Nanobody variants against a Dactylosporangium response regulator transcription factor

The target is a response regulator transcription factor from Dactylosporangium: MNILTLPQRSASDLDHVTVLLVADGGRLMDLTRYLPQDWTVLRRTTPEPLVRDPDIVVLDDPGPRAVTAACLRHPASAIVVVLSPYSDHQEVVDVLEAGADACVRSNTTAVVAAHVEACRRRQAA

The starting nanobody, numbered sequentially along its chain, is: QVQLVESGGGLVQPGGSLRLSCAASGFTISKARMTWVRQAPGKGPEWIAVIHLDLVMNRTDSTKGRFTISRDNAKNTLYLQMTSLKPEDTALYYCAKRTPFFLSGPLFYRGPGTQVTVSS

Predicted structure:
């Protein structure tokens, strides 16, 4: 059996980090303020295809099927799900099984941004 | 221990068909995000199709409509049905299992691959 890591992106490909924020509401509107200034944050209400795949997709309060669809649509992206702080454990399990790389139960944008940066570090490693 | 073993490649004439298999062990294939990837000499990896749970997405326009990803959960096996093969489909084909970021280990597990050569 051969267990191999797929090639990592080059350093030049990682110079410009793009985050796609998929949200209906405004709770994460200020996400850009908590991320490095040279990152681009694109906000959409649906996870529509982009000319270039984002590095990270942040899904605000998605259902599990929307999580799986985003994972398939953006296969190279890290998928970060943000849920209400009051979400139960089953909702967290459901979105993780659906394909999320991280699930954050928080209304605090700085906490969400910390998770986004952590996903970037794992992605670049 | 995660293990993936591809088979079904070989030499085929243009217009022909092949079915590739990926036998999985050490995990339940129906619960994993699985993909077929191909790599021709001197080129980067090309993502063909992805399957997770009950959803499928084709990722490469040139193979869309000709290649179909599927799985047999009882046999713990992933498939790639290839039709209308062209010389530009010549590549090493391998399956891969993605590891979610919240788990440790390599981000992808892959098999050794199976060679597909399309030539008259």
């Amino acid at each position: 059996m051969n267990i191999l890591t797929l090639p990592q992106r080059s350093a030049s490909d990682l110079d410009h980090v793009t985050v796609l924020l998929v949200a209906d509401g405004g709770r994460l509107m200020d996400l850009t303020r908590y991320l490095p200034q040279d990152w681009t944050v694109l906000r959409r209400t649906t996870p529509e295809p982009l000319v270039r795949d984002p590095d990270i997709v942040v899904l605000d309060d998605p259902g599990p099927r929307a999580v799986t669809a985003a994972c398939l649509r953006h296969p190279a992206s890290a998928i970060v799900v943000v849920l209400s702080p009051y979400s139960d454990h089953q909702e967290v399990v459901d979105v993780l099984e659906a394909g999320a790389d991280a699930c954050v139960r928080s209304n605090t944008t700085a906490v969400v941004a910390a998770h986004v940066e952590a996903c970037r570090r794992r992605q670049a490693a | 221990q995660v293990q993936l073993v591809e088979s079904g490649g070989g030499l085929v004439q243009p217009g022909g068909s092949l079915r590739l298999s990926c036998a999985a062990s050490g995990f339940t294939i129906s619960k994993a995000r699985m993909t077929w990837v191909r790599q021709a000499p001197g080129k980067g990896p090309e993502w063909i199709a992805v399957i997770h749970l009950d959803l499928v997405m084709n990722r490469t326009d040139s193979t869309k409509g000709r290649f179909t990803i599927s799985r047999d959960n009882a046999k713990n096996t992933l498939y790639l049905q290839m039709t209308s093969l062209k010389p530009e489909d010549t590549a090493l084909y391998y399956c891969a299992k993605r590891t979610p970021f919240f788990l440790s280990g390599p981000l992808f597990y892959r098999g050794p691959g199976t060679q597909v050569t399309v030539s008259s």

Every structure and binding outcome here is a prediction from a modeled interface, not a measurement.

The first variant carries P106F, replacing a CDR3 proline that rests against target I3. Its predicted grip is looser than that of the starting design, which remains the running best. F106 lies against target A78, D101, C119, R122 and Q123, the patch previously held by binder F101, which loses some of its contacts. The two rings probably compete for one site.

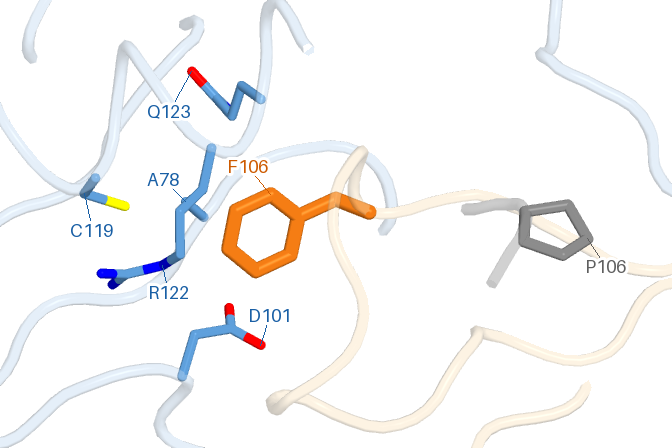
P106F beside target A78, D101, C119, R122 and Q123, with the old binder overlaid on the new pose, the old side chain gray, the new one orange and target residues blue. In every panel, a dashed line is a polar contact in that particular model; only those that persist from model to model count as bonds in the text.

R59E reverses the charge of a CDR2 arginine that forms a salt bridge with target D53, hydrogen-bonds to the target R73 backbone and touches target P75. With R59E included, the binder is expected to track the running best closely, and the substitution is not kept. E59 makes no lasting contact, suggesting that the arginine's interactions add little overall.

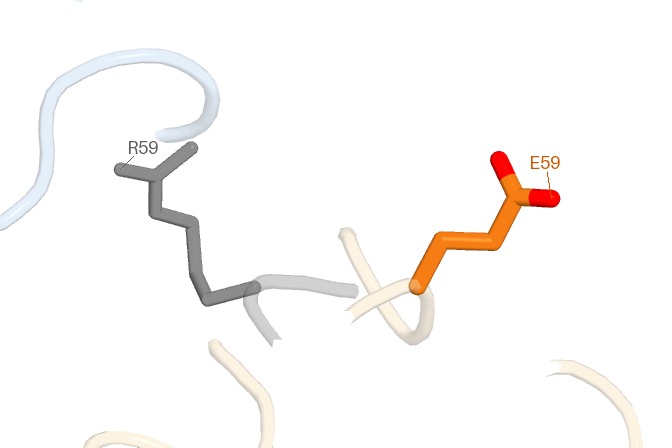
R59E, with the old binder overlaid on the new pose and no target residue near enough to draw.

F101K replaces the CDR3 phenylalanine that covers target A78, D101, C119, R122 and Q123 and hydrogen-bonds through its backbone to target D101 and R122. If it goes ahead, the running best is predicted to be by far the better binder. The variant has no reliable modeled pose. Partly burying a positive charge beside target R122 is probably costly.

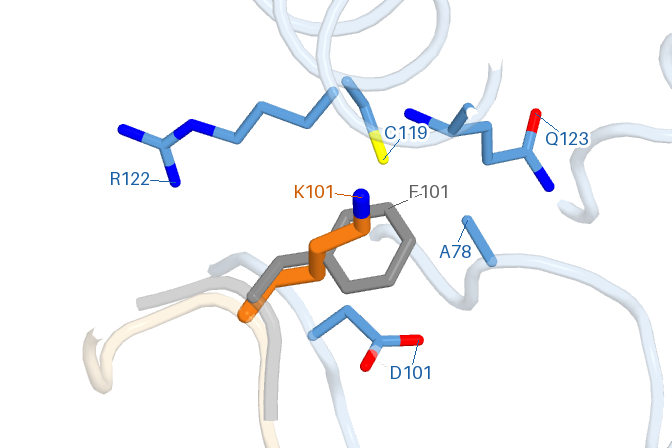
F101K with target A78, D101, C119, R122 and Q123.

G105E adds an acidic side chain to a CDR3 glycine whose backbone hydrogen-bonds to target R122. The variant's predicted grip is far looser than before. It cannot be placed on the target with confidence, so contacts offer no explanation. The loop may need glycine's small size or backbone freedom.

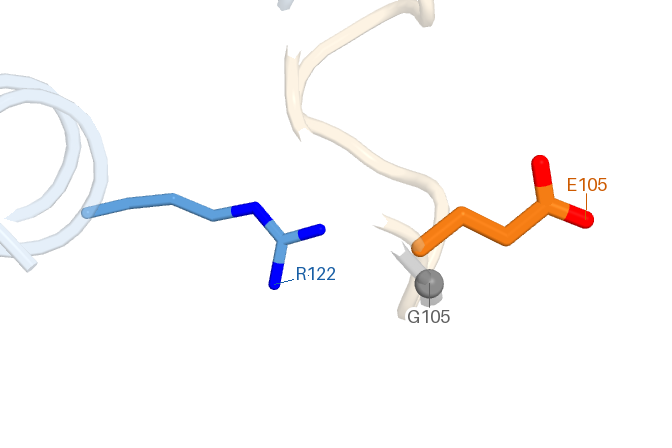
G105E with target R122.

F101L puts leucine in place of the ring lying between target A78, D101 and the helix bearing C119, R122 and Q123. With it, the binder is predicted to outbind the running best, and F101L is carried forward. L101 touches the same residues except C119 and keeps the backbone bond to target D101. Binder positions 101 and 105 lose their bonds to target R122, while binder R98 gains one to the target P75 backbone. A smaller hydrophobic group may let the loop seat more comfortably.

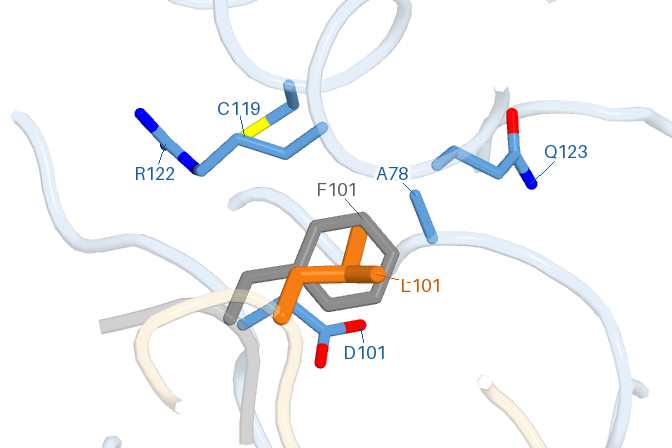
F101L with target A78, D101, C119, R122 and Q123.

R98N replaces the CDR3 arginine that forms a salt bridge with target D101 and hydrogen-bonds to the backbone of target P75 and S77. The running best is predicted to remain much the better binder. No dependable pose emerges. Asparagine, short and neutral, presumably cannot span these partners or balance the aspartate's charge.

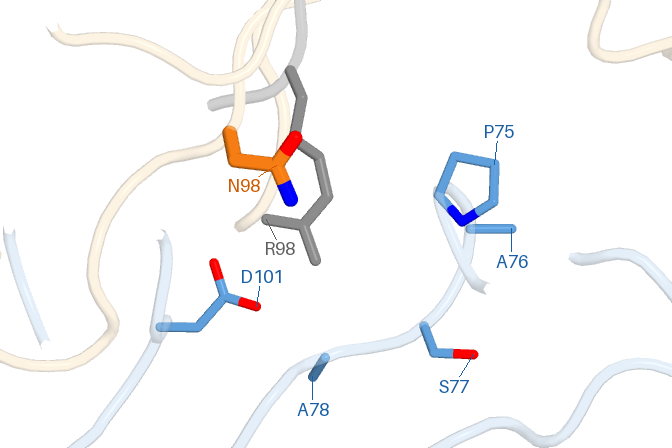
R98N with target P75, S77 and D101.

Y109W enlarges a CDR3 tyrosine that only grazes target N2 and I3. The computed grip is far looser than the running best's. W109 rests on target M1, binder R33 gains a bond to the target C71 backbone, and binder L101 loses contact with target R122. These small shifts do not explain so large a loss.

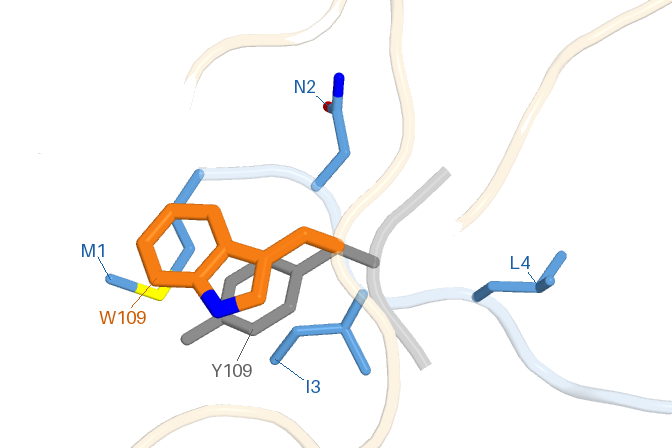
Y109W with target M1, N2, I3 and L4.

F108D replaces a CDR3 phenylalanine that lies against target L4 and A76 and pairs its backbone with that of L4. As long as it is included, the binder is expected to fall far short of the running best. Its position on the target is uncertain. Aspartate likely suits these nonpolar neighbors poorly, since it must shed water without gaining a charged partner.

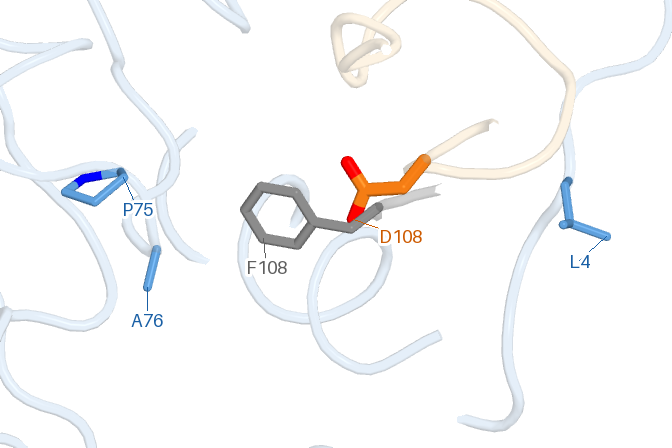
F108D with target L4, P75 and A76.

F102L shrinks the CDR3 side chain that sits against target L96 and D101. If it goes ahead, the running best is predicted to bind far better. L102 merely brushes target D101 and R122, and although binder R110 gains contacts, binder H52, L101 and P106 each lose some. Leucine apparently lacks the ring's reach toward target L96.

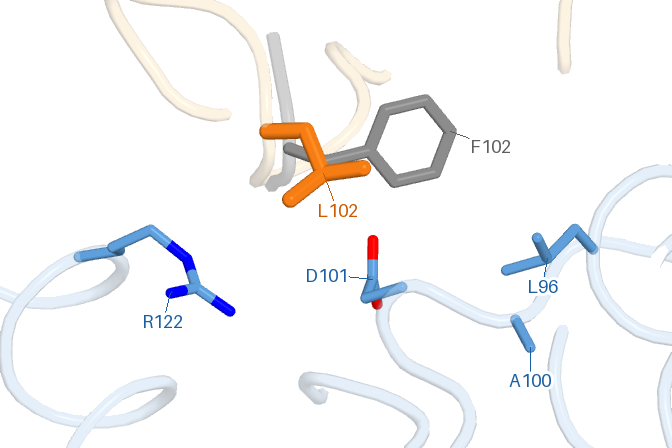
F102L with target L96, A100, D101 and R122.

H52T replaces a CDR2 histidine that touches target T68 and A98 and hydrogen-bonds to the backbone of target E97 and A98. The predicted grip is looser than before. T52 retains only target T68, so threonine seems too short to bridge the two target helices.

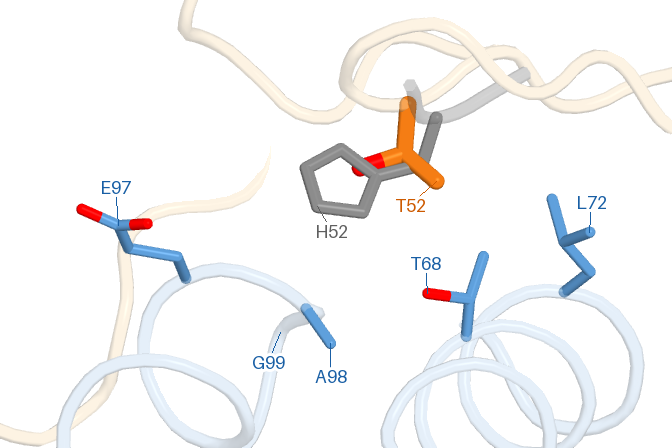
H52T with target T68, E97 and A98.

R59K keeps the positive charge of the arginine that pairs with target D53 and bonds to the target R73 backbone. With it, the binder is expected to outbind the running best, and R59K joins F101L. K59 gives up the salt bridge but bonds to the backbone of both target L72 and R73 and touches target P75. Binder R33 gains a bond to the target C71 backbone, while binder L101 leaves target R122. Lysine's compact ammonium group may fit the exposed carbonyls at this helix end better.

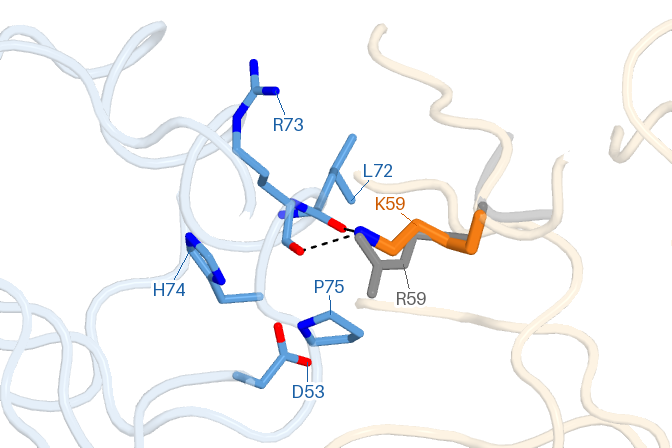
R59K with target D53, L72, R73 and P75.

L55M changes a CDR2 leucine resting on target T68 and A69. The running best is predicted to be outperformed, so L55M is kept too. M55 holds both contacts and adds target R65. Its longer, flexible chain probably follows the helix surface for another turn.

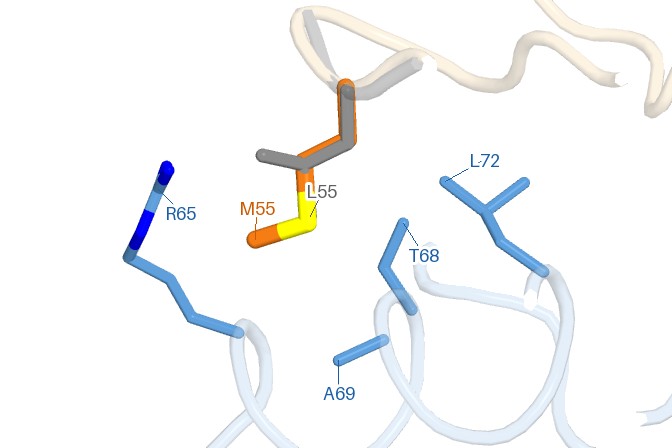
L55M with target R65, T68, A69 and L72.

R98D reverses the charge of the arginine linking target D101 with the backbone of target P75 and S77. The predicted grip is far looser than before, and no trustworthy pose results. Aspartate would repel target D101, but neutral asparagine also fares badly, so losing arginine's reach and bonds may be reason enough.

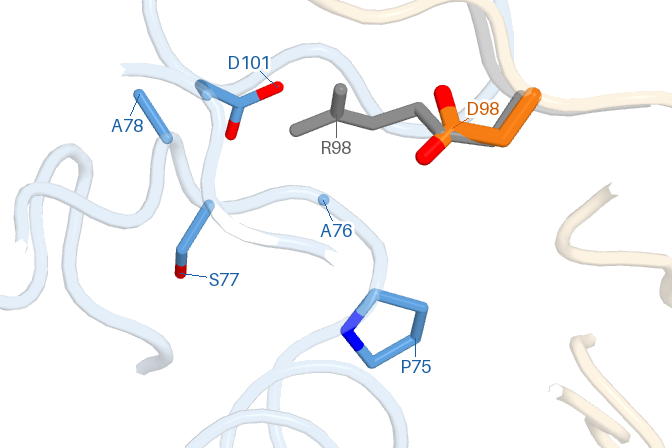
R98D with target P75, S77 and D101.

L101V shortens the leucine that touches target A78, D101 and Q123. With it, the binder is expected to underperform the running best. V101 keeps those contacts and adds target C119 and R122, while binder H52 loses its packing against target A98. The local contacts do not explain the decline, though a shorter side chain might draw the loop inward at a cost elsewhere.

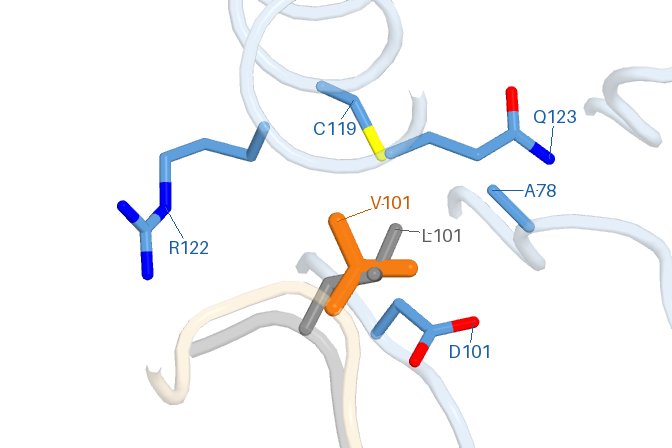
L101V with target A78, D101, C119, R122 and Q123.

R33D replaces the CDR1 arginine that lies against target C71 and bonds to the backbone of target C71, P75 and G99. If it goes ahead, the running best is predicted to be much the stronger binder. D33 scarcely reaches target C71, and packing shifts elsewhere. The likely cause is that a short carboxylate cannot donate hydrogen bonds to backbone carbonyls.

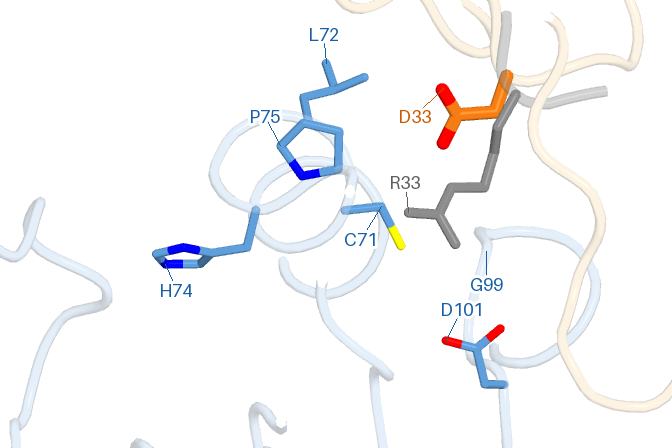
R33D with target C71, P75 and G99.

F102L, now alongside R59K and L55M, again replaces the ring against target L96 and D101. The predicted grip is looser than the running best's. L102 only skims target D101 and R122, and binder Y94 and F108 lose their packing on target L4 as other contacts form nearby. A loss in both backgrounds supports the inference that this site needs the larger ring.

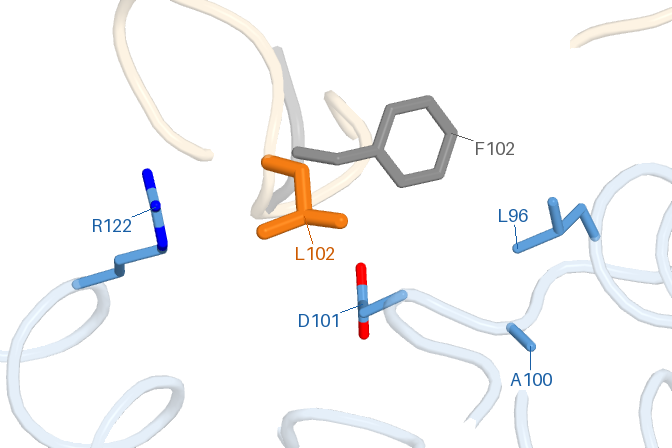
F102L with target L96, A100, D101 and R122.

The best design overall carries L55M, R59K and F101L, has a confidently modeled interface, and is predicted to bind far better than the start: QVQLVESGGGLVQPGGSLRLSCAASGFTISKARMTWVRQAPGKGPEWIAVIHLDMVMNKTDSTKGRFTISRDNAKNTLYLQMTSLKPEDTALYYCAKRTPLFLSGPLFYRGPGTQVTVSS

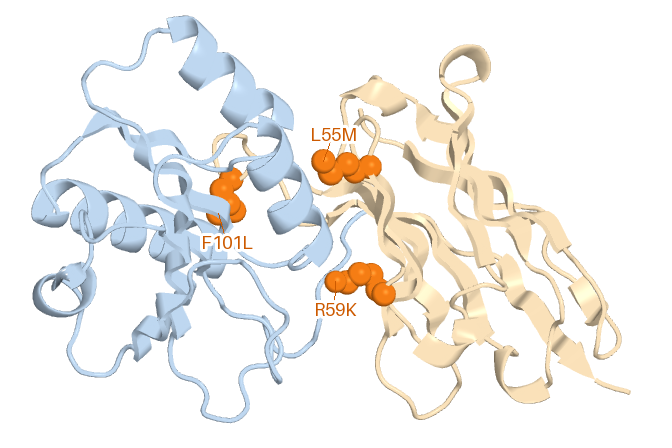
The final complex, with the target pale blue, the binder pale orange and the side chains that differ from the start as orange spheres.

The predictions favor a binder that donates hydrogen bonds to the target's exposed backbone. On the binder, that means arginine at 33 and 98, the latter also pairing with target D101, along with histidine at 52 and lysine at 59. They also favor nonpolar side chains matched to each site: methionine at 55 along the helix bearing target T68, leucine rather than phenylalanine or valine at 101, and phenylalanine at 102 and 108, against target L96 and L4 respectively.

They disfavor shortening binder R33, H52 or R98, putting lysine at 101 or aspartate at 108, and the larger replacements tried for binder G105, P106 and Y109. Fit appears to matter more than the sheer extent of contact.